Side-chain replacements in a minibinder against a DUF559 protein

The target, a DUF559 domain-containing protein from Hyphomicrobiales: MPHQPVTPAKRKFARSMRREPTEAEDRLWHELRGRRLDNIKFKRQVPIGRFVADFVCAEARLIVEIDGSQHAESRHDQERDAELKARGFRVLRFWNDDILRELDAVCDTIIAYVRDESLQPWR

The starting binder, 94 residues long: MSREEFRRRLRELLELLAEESGRPDSESGLSPEVVREAIELLMRETGMSLERAAAQLMQYVVRFAVYRARAGKGGYIDYEAFRRTPEEVVRAMR

This is the structural model for those sequences.
Amino acid sequence: MPHQPVTPAKRKFARSMRREPTEAEDRLWHELRGRRLDNIKFKRQVPIGRFVADFVCAEARLIVEIDGSQHAESRHDQERDAELKARGFRVLRFWNDDILRELDAVCDTIIAYVRDESLQPWR
Amino acid sequence: MSREEFRRRLRELLELLAEESGRPDSESGLSPEVVREAIELLMRETGMSLERAAAQLMQYVVRFAVYRARAGKGGYIDYEAFRRTPEEVVRAMR
Repeated sequence: MPHQPVTPAKRKFARSMRREPTEAEDRLWHELRGRRLDNIKFKRQVPIGRFVADFVCAEARLIVEIDGSQHAESRHDQERDAELKARGFRVLRFWNDDILRELDAVCDTIIAYVRDESLQPWR
Repeated sequence: MSREEFRRRLRELLELLAEESGRPDSESGLSPEVVREAIELLMRETGMSLERAAAQLMQYVVRFAVYRARAGKGGYIDYEAFRRTPEEVVRAMR
């Protein structure tokens, strides 16, 4: 009885999880979670002001975001970037294809930005 | 252009920049002409503002420098030198 409590609930939970994260988000998080990437602490889905950041290293004040669209978001993207920068964050953006096809390079880039605060995404 | 063509063209520009940065002469810097072309490519194909395109280019330069170091082709990349040329180009394009 206590040893078989939640089989249907486990299945429903797994289906729910498949709907939320993208493949790129899952792959990157797998590399980041638990200090797996160079012993760096990341959190995901972090509220910062009115925005939710994909991944955040608080110690380095670095936000890592996955961008699925190549078209510029107009004033909303500019307002978002300005507000995050005003709060002292640097924002790295990677396209989905970069993560899916070149994950090792993405991870190395993240390490470089964490370890060297003089590397700024330009403004 | 197609996404594949865009990535190929961008990589070609990054290869040109990497060849210049690998020279031992610190005066070589990044070619302003190649930097401008890469920024213009990003702006045209993605709709980014000038400042965002320059930021994206710098991110690609850092990624490419890491790739070259891992392949034994560049070893050390002077990130401050990489920043100066894009800053100058953006200032001139304004």

The target site combines strand residues L92 to F94, loop residues W95, L119 and W122, and helical surfaces bearing A105, V106, Y113 and the acidic D97, D98 and D108. The binder meets it mainly through its third helix, with help from the other three.

All structures and binding changes here are computed by a model, not measured. Every replacement is in the binder, and each mutant is compared with the parent sequence, the best design up to that point.

What does R to F at position 63 do? It is predicted to strengthen binding and is carried forward. In the third helix, arginine forms a salt bridge with target D98 and lies against T109. Phenylalanine gives up the bridge, keeps T109 and reaches target A105 and V106, a nonpolar patch that probably suits an aromatic ring better than a charge.

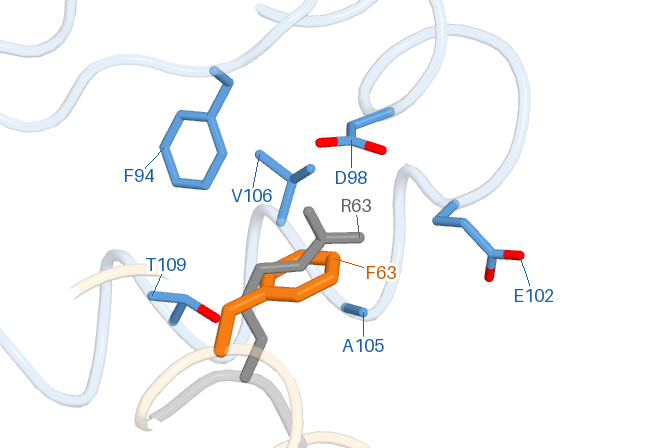
R to F at position 63, old side chain gray and new orange, with target residues including D98, A105 and V106 in blue. Here and below, any dashes link polar atoms that lie close in one sampled model; the description keeps to bonds found in a majority of the models.

How does Q to M at position 59 fare? Predicted binding is about the same, so the parent sequence stays. Both side chains rest on target L92, but methionine cannot make glutamine's hydrogen bond to the backbone of target R93. That bond appears dispensable here.

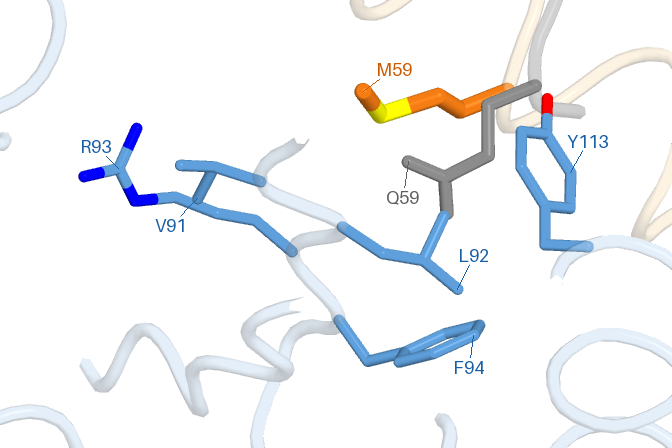
Q to M at position 59, beside target L92, R93 and F94.

What about Y to Q at position 60 with P to F at position 86? The pair is predicted to strengthen binding, and both replacements are kept. Glutamine stays against target W95, though tyrosine's hydrogen bond to D98 goes. In the fourth helix, phenylalanine settles against target W122, which proline only grazes. Binder T46 also gains backbone hydrogen bonds with target A72 and E73. The aromatic contact may help, but neither replacement is tested alone.

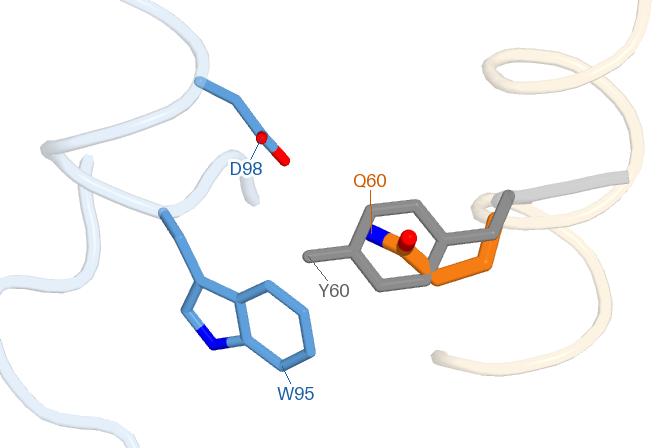
Y to Q at position 60, with target W95 and D98.

What follows from E to D at position 51 and V to I at position 62? Together they are predicted to weaken binding. Aspartate leans on target R123, where glutamate skims W122 and R123, and isoleucine keeps valine's contact with target Y113. Elsewhere, binder L42 loses target W95 and binder F63 loses target E102, suggesting that even conservative changes in the third helix can shift the fit.

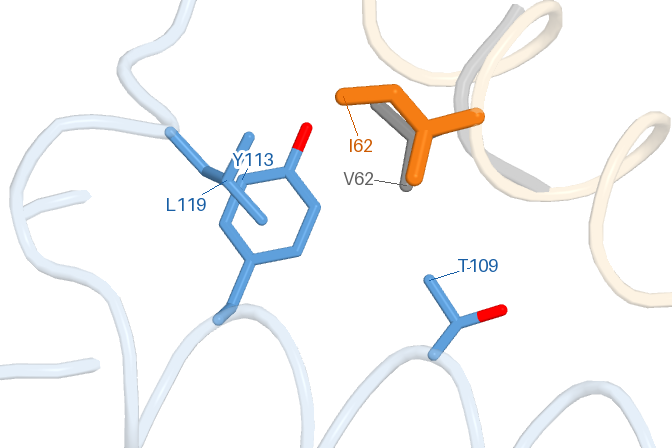
V to I at position 62, near target T109, Y113 and L119.

Does Y to Q at position 79 matter? This mutant is predicted to weaken binding. Either residue touches target L119 from the fourth helix, but a broad ring probably covers leucine better than a polar amide does. Binder T46 also loses its backbone bond to target E73.

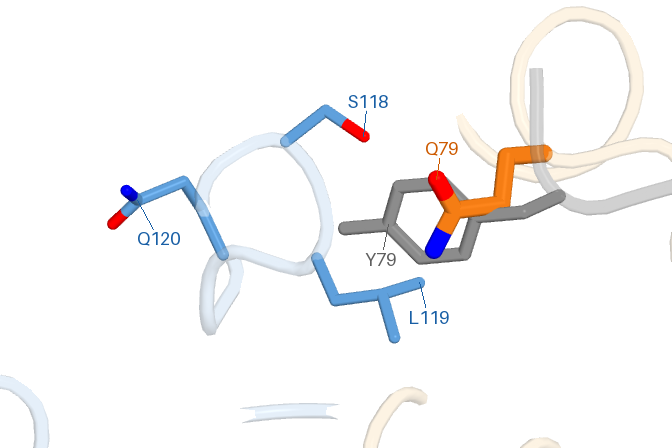
Y to Q at position 79, alongside target S118, L119 and Q120.

What happens with F to N at position 6 and S to L at position 49? They are predicted to weaken binding greatly. Phenylalanine in the first helix lies against target Q70 and W95, whereas asparagine finds no lasting partner. Leucine, in a loop, meets target Q78 more fully than serine does. Lost packing around W95 is a plausible cause, though the two effects are not separated.

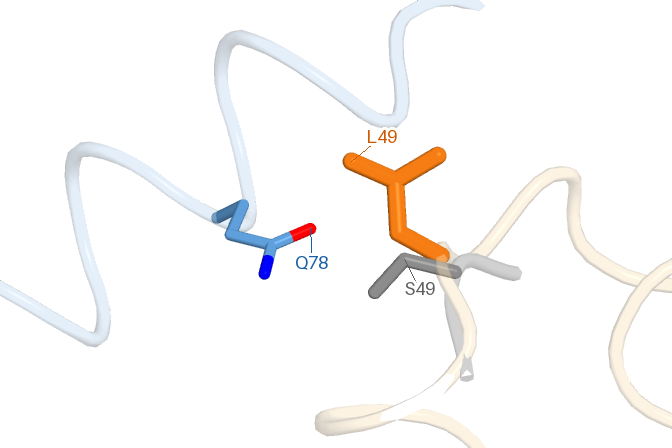
S to L at position 49, next to target Q78.

And F to E at position 63? It is predicted to weaken binding sharply, and the model can no longer place the binder reliably. The parent's ring contacts target D98, E102, A105, V106 and T109. Glutamate would strip away that nonpolar cover and put a negative charge near two acidic residues, where repulsion is likely.

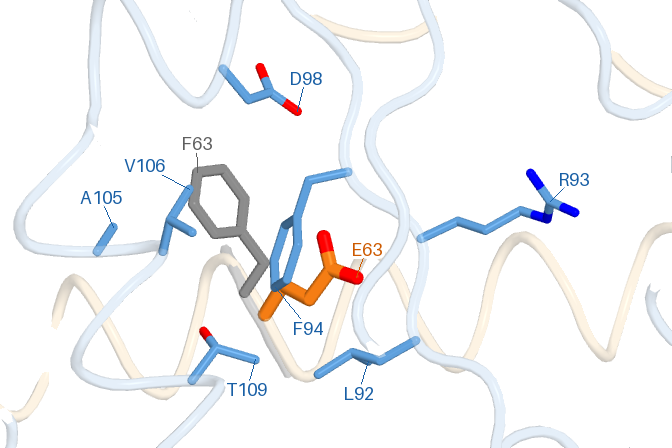
F to E at position 63, among target D98, A105, V106 and T109.

How does the binder respond to G to R at position 47 with F to V at position 63? The combination is predicted to weaken binding greatly, leaving the binder's placement uncertain. Valine is nonpolar but may be too short to span the patch around target A105 and V106. The loop glycine, which brushes target E73, may also allow a backbone shape that arginine resists.

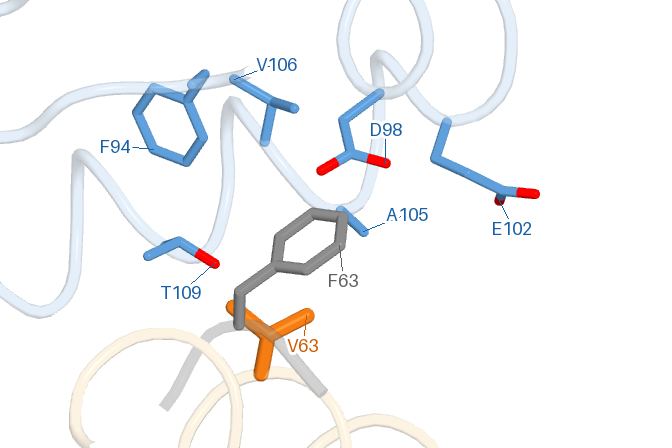
F to V at position 63, with the mutant overlaid on the parent's pose near target A105, V106 and T109.

What comes of S to N at position 49 and M to Y at position 58? These are predicted to weaken binding. Asparagine, like serine, hardly reaches target Q78. Tyrosine presses on target W122, which methionine only skims, but binder L42 loses target W95 and binder T46 loses its backbone bonds to the target. The bulkier ring may gain its contact by displacing other parts of the binder.

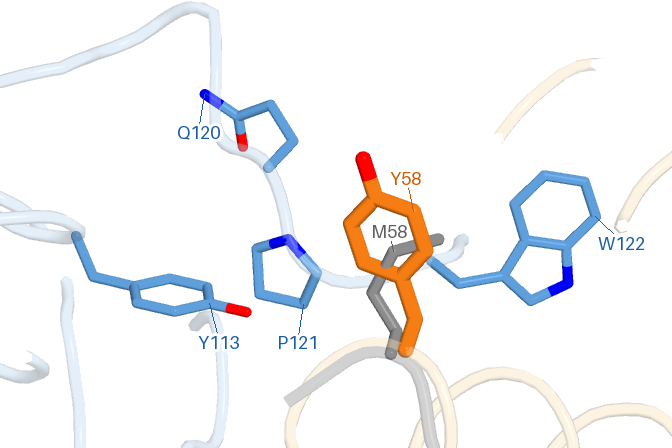
M to Y at position 58, facing target Y113, Q120, P121 and W122.

What is the effect of E to M at position 51 with A to V at position 55? The mutant is predicted to weaken binding. Both original residues make only glancing contact around target W122. Methionine now rests on that ring and valine on target P121, while binder R3, T46 and F63 each lose a contact. Added bulk here seems to cost some fit elsewhere.

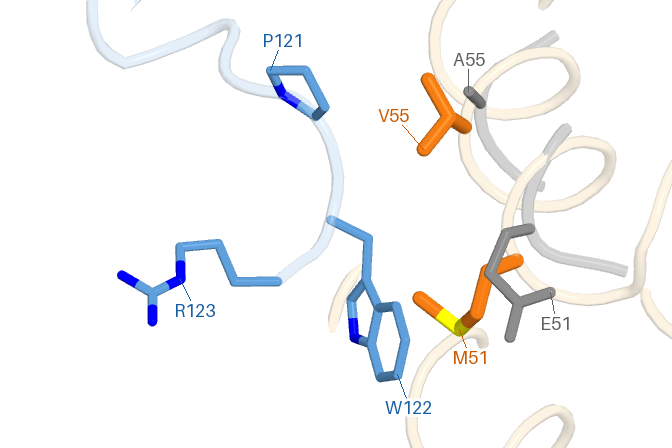
A to V at position 55 and E to M at position 51, with target P121, W122 and R123.

What about Q to K at position 56 and Q to Y at position 59? They are predicted to weaken binding greatly. Lysine keeps glutamine's contact with target W95 and adds a salt bridge to D67. Tyrosine spreads over target L92 to F94, trading the hydrogen bond to R93's backbone for bonds to W95's backbone and D98. Although binder R7 loses target W95, the contacts do not explain so large a drop.

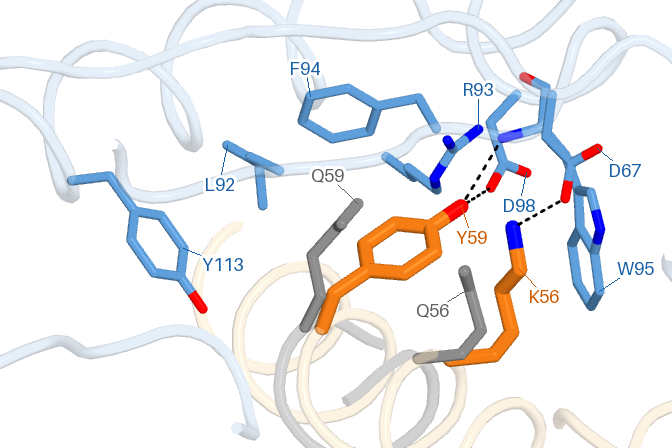
Q to Y at position 59 and Q to K at position 56, around target D67, L92, W95 and D98.

How do V to W at position 62 and Y to M at position 79 fare? They are predicted to weaken binding severely, and no dependable complex emerges. In the parent sequence, valine meets target Y113 and tyrosine meets target L119. Tryptophan may overfill valine's space, while methionine removes a ring that appears useful.

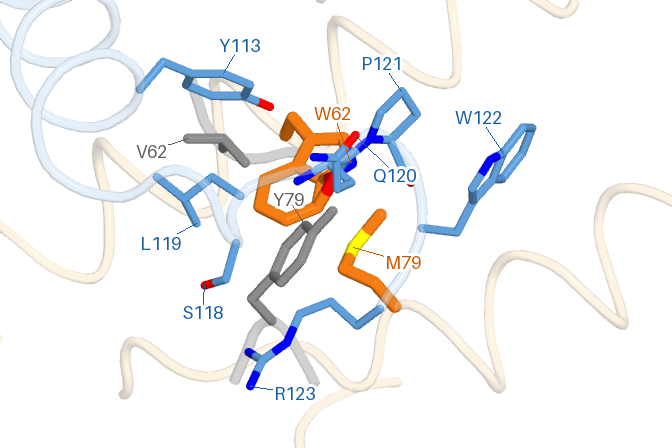
V to W at position 62 and Y to M at position 79, near target Y113 and L119.

What if F to R at position 63 is paired with F to P at position 86? Restoring these starting residues is predicted to weaken binding greatly. Arginine forms a salt bridge with target E102 and touches T109 but leaves A105 and V106, while proline still contacts target W122. This fits the earlier sign that nonpolar packing outweighs a salt bridge at position 63, though proline may contribute.

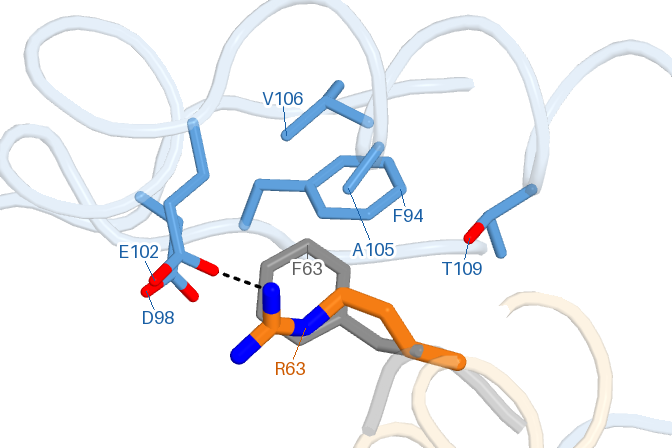
F to R at position 63, beside target E102, A105, V106 and T109.

What do F to V at position 6 and F to P at position 63 do? They are predicted to weaken binding by a wide margin, with no trustworthy placement of the binder. The rings that cover target W95 and the A105 patch both disappear. Proline, lacking a backbone amide hydrogen, may also distort the third helix.

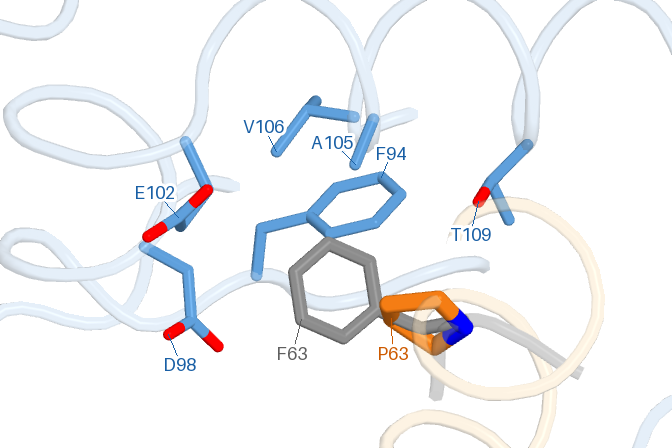
F to P at position 63, with the mutant superimposed on the parent's pose beside target A105, V106 and T109.

And R to H at position 7 with V to L at position 62? This pair is predicted to weaken binding greatly, leaving the new contacts uncertain. The parent's arginine lies along target W95 and pairs with D98, a double role that shorter, mostly neutral histidine is unlikely to fill. Leucine may also fit less well than valine against target Y113.

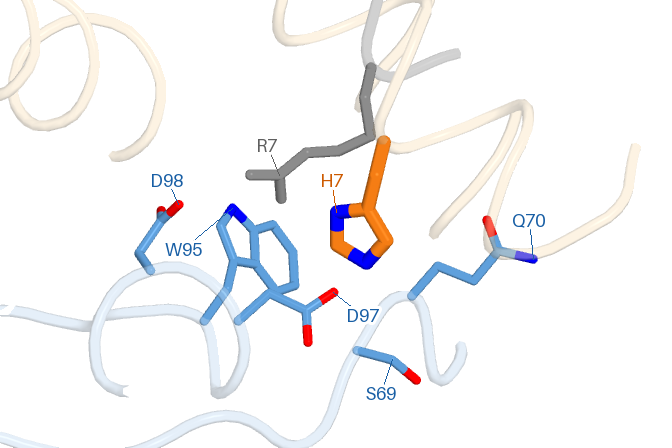
R to H at position 7, near target W95, D97 and D98.

What does F to K at position 6 do by itself? It is predicted to weaken binding sharply, and the model settles on no reliable arrangement. This single replacement shows that the position matters, probably because a flexible, charged lysine cannot stand in for a flat ring against target Q70 and W95.

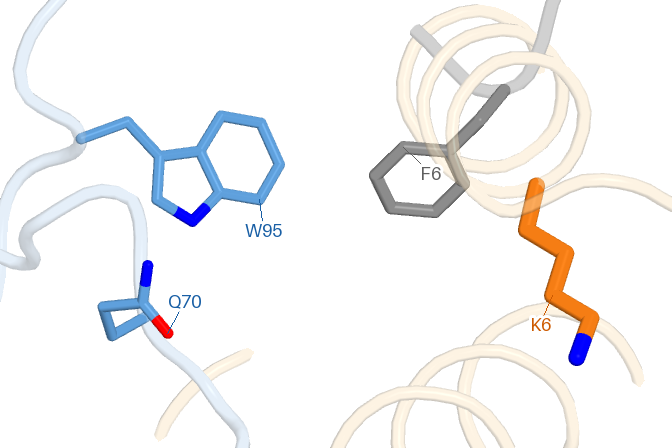
F to K at position 6, with target Q70 and W95.

What follows from M to A at position 58 and Y to K at position 67? They are predicted to strengthen binding greatly, and both enter the parent sequence. Alanine sits against target P121, replacing methionine's loose contacts. Lysine rests on target A105, whereas tyrosine lies on E102, and binder R52 gains a salt bridge to target D77. A smaller residue may let the third helix seat better, and a positive charge may suit the acidic surroundings, but their shares are unknown.

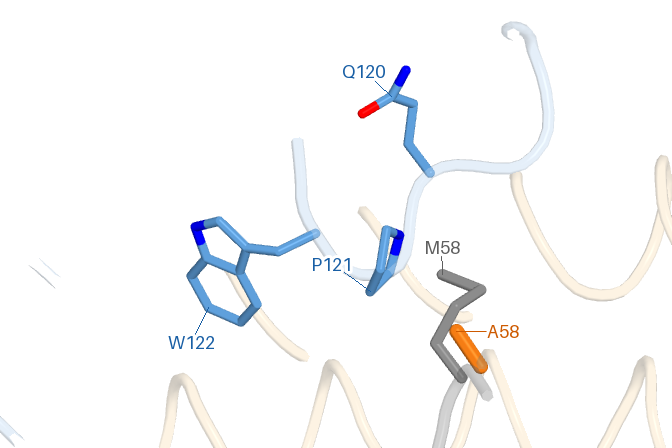
M to A at position 58, facing target Q120, P121 and W122.

How about F to W at position 6 with R to H at position 52? The mutant is predicted to weaken binding. Tryptophan keeps target W95 but loses Q70. Histidine touches target Q78 and gives up arginine's salt bridges to D77 and D81. Those bridges may be worth more than relief from the nearby positive charge of target R93, although either replacement could be responsible.

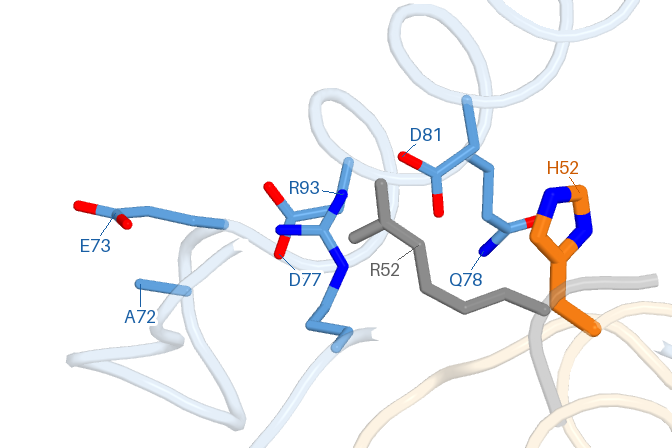
R to H at position 52, among target D77, Q78, D81 and R93.

What happens with A to N at position 65 and R to A at position 70? The pair is predicted to strengthen binding and is kept. Position 65 has no consistent target contact before or after. Alanine at position 70 gives up arginine's packing against target D104 and A105 and its salt bridges with D104 and D108. The contacts do not account for the gain.

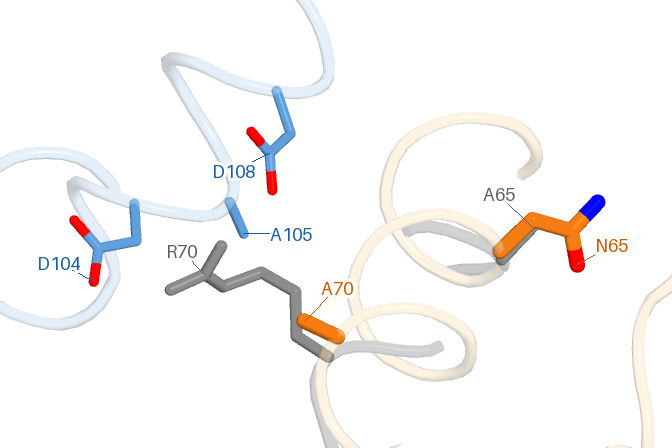
R to A at position 70 and A to N at position 65, with target D104, A105 and D108.

This last mutant is the best design overall, predicted to bind far more strongly than the start: MSREEFRRRLRELLELLAEESGRPDSESGLSPEVVREAIELLMRETGMSLERAAAQLAQQVVFFNVKRAAAGKGGYIDYEAFRRTFEEVVRAMR

It carries the replacements that give A58, Q60, F63, N65, K67, A70 and F86.

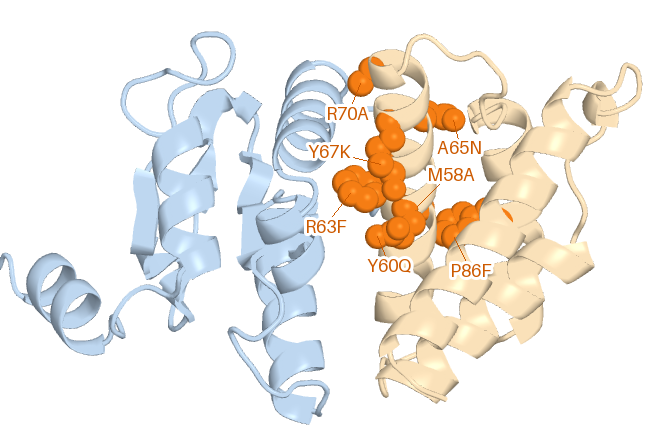
The whole final complex, target pale blue and binder pale orange, with side chains that differ from the start as orange spheres.

What, then, does this target want from a binder? The predictions favor aromatic side chains at three positions, each supported by a single replacement: F63 on the patch around target A105 and V106, F6 against target W95, and Y79 against target L119. They also favor designs with positive residues facing particular acids, with binder R7 at target D97 and D98, binder R52 at target D81 and binder K67 at target E102, though that evidence comes from paired replacements.

With the same caution, the predictions favor compact binder residues A55, A58 and V62 opposite the target's Y113 and L119 to P121, and the pairing of binder Q60 with F86. Glutamines at positions 56 and 59 bond to the backbone of target R93, although methionine serves about equally at 59. The predictions argue against charged residues at positions 6 and 63, removing the ring at 79, and extra bulk at 55, 58 or 62. More contacts are no guarantee of stronger predicted binding, since the favored design does without the salt bridges at position 70.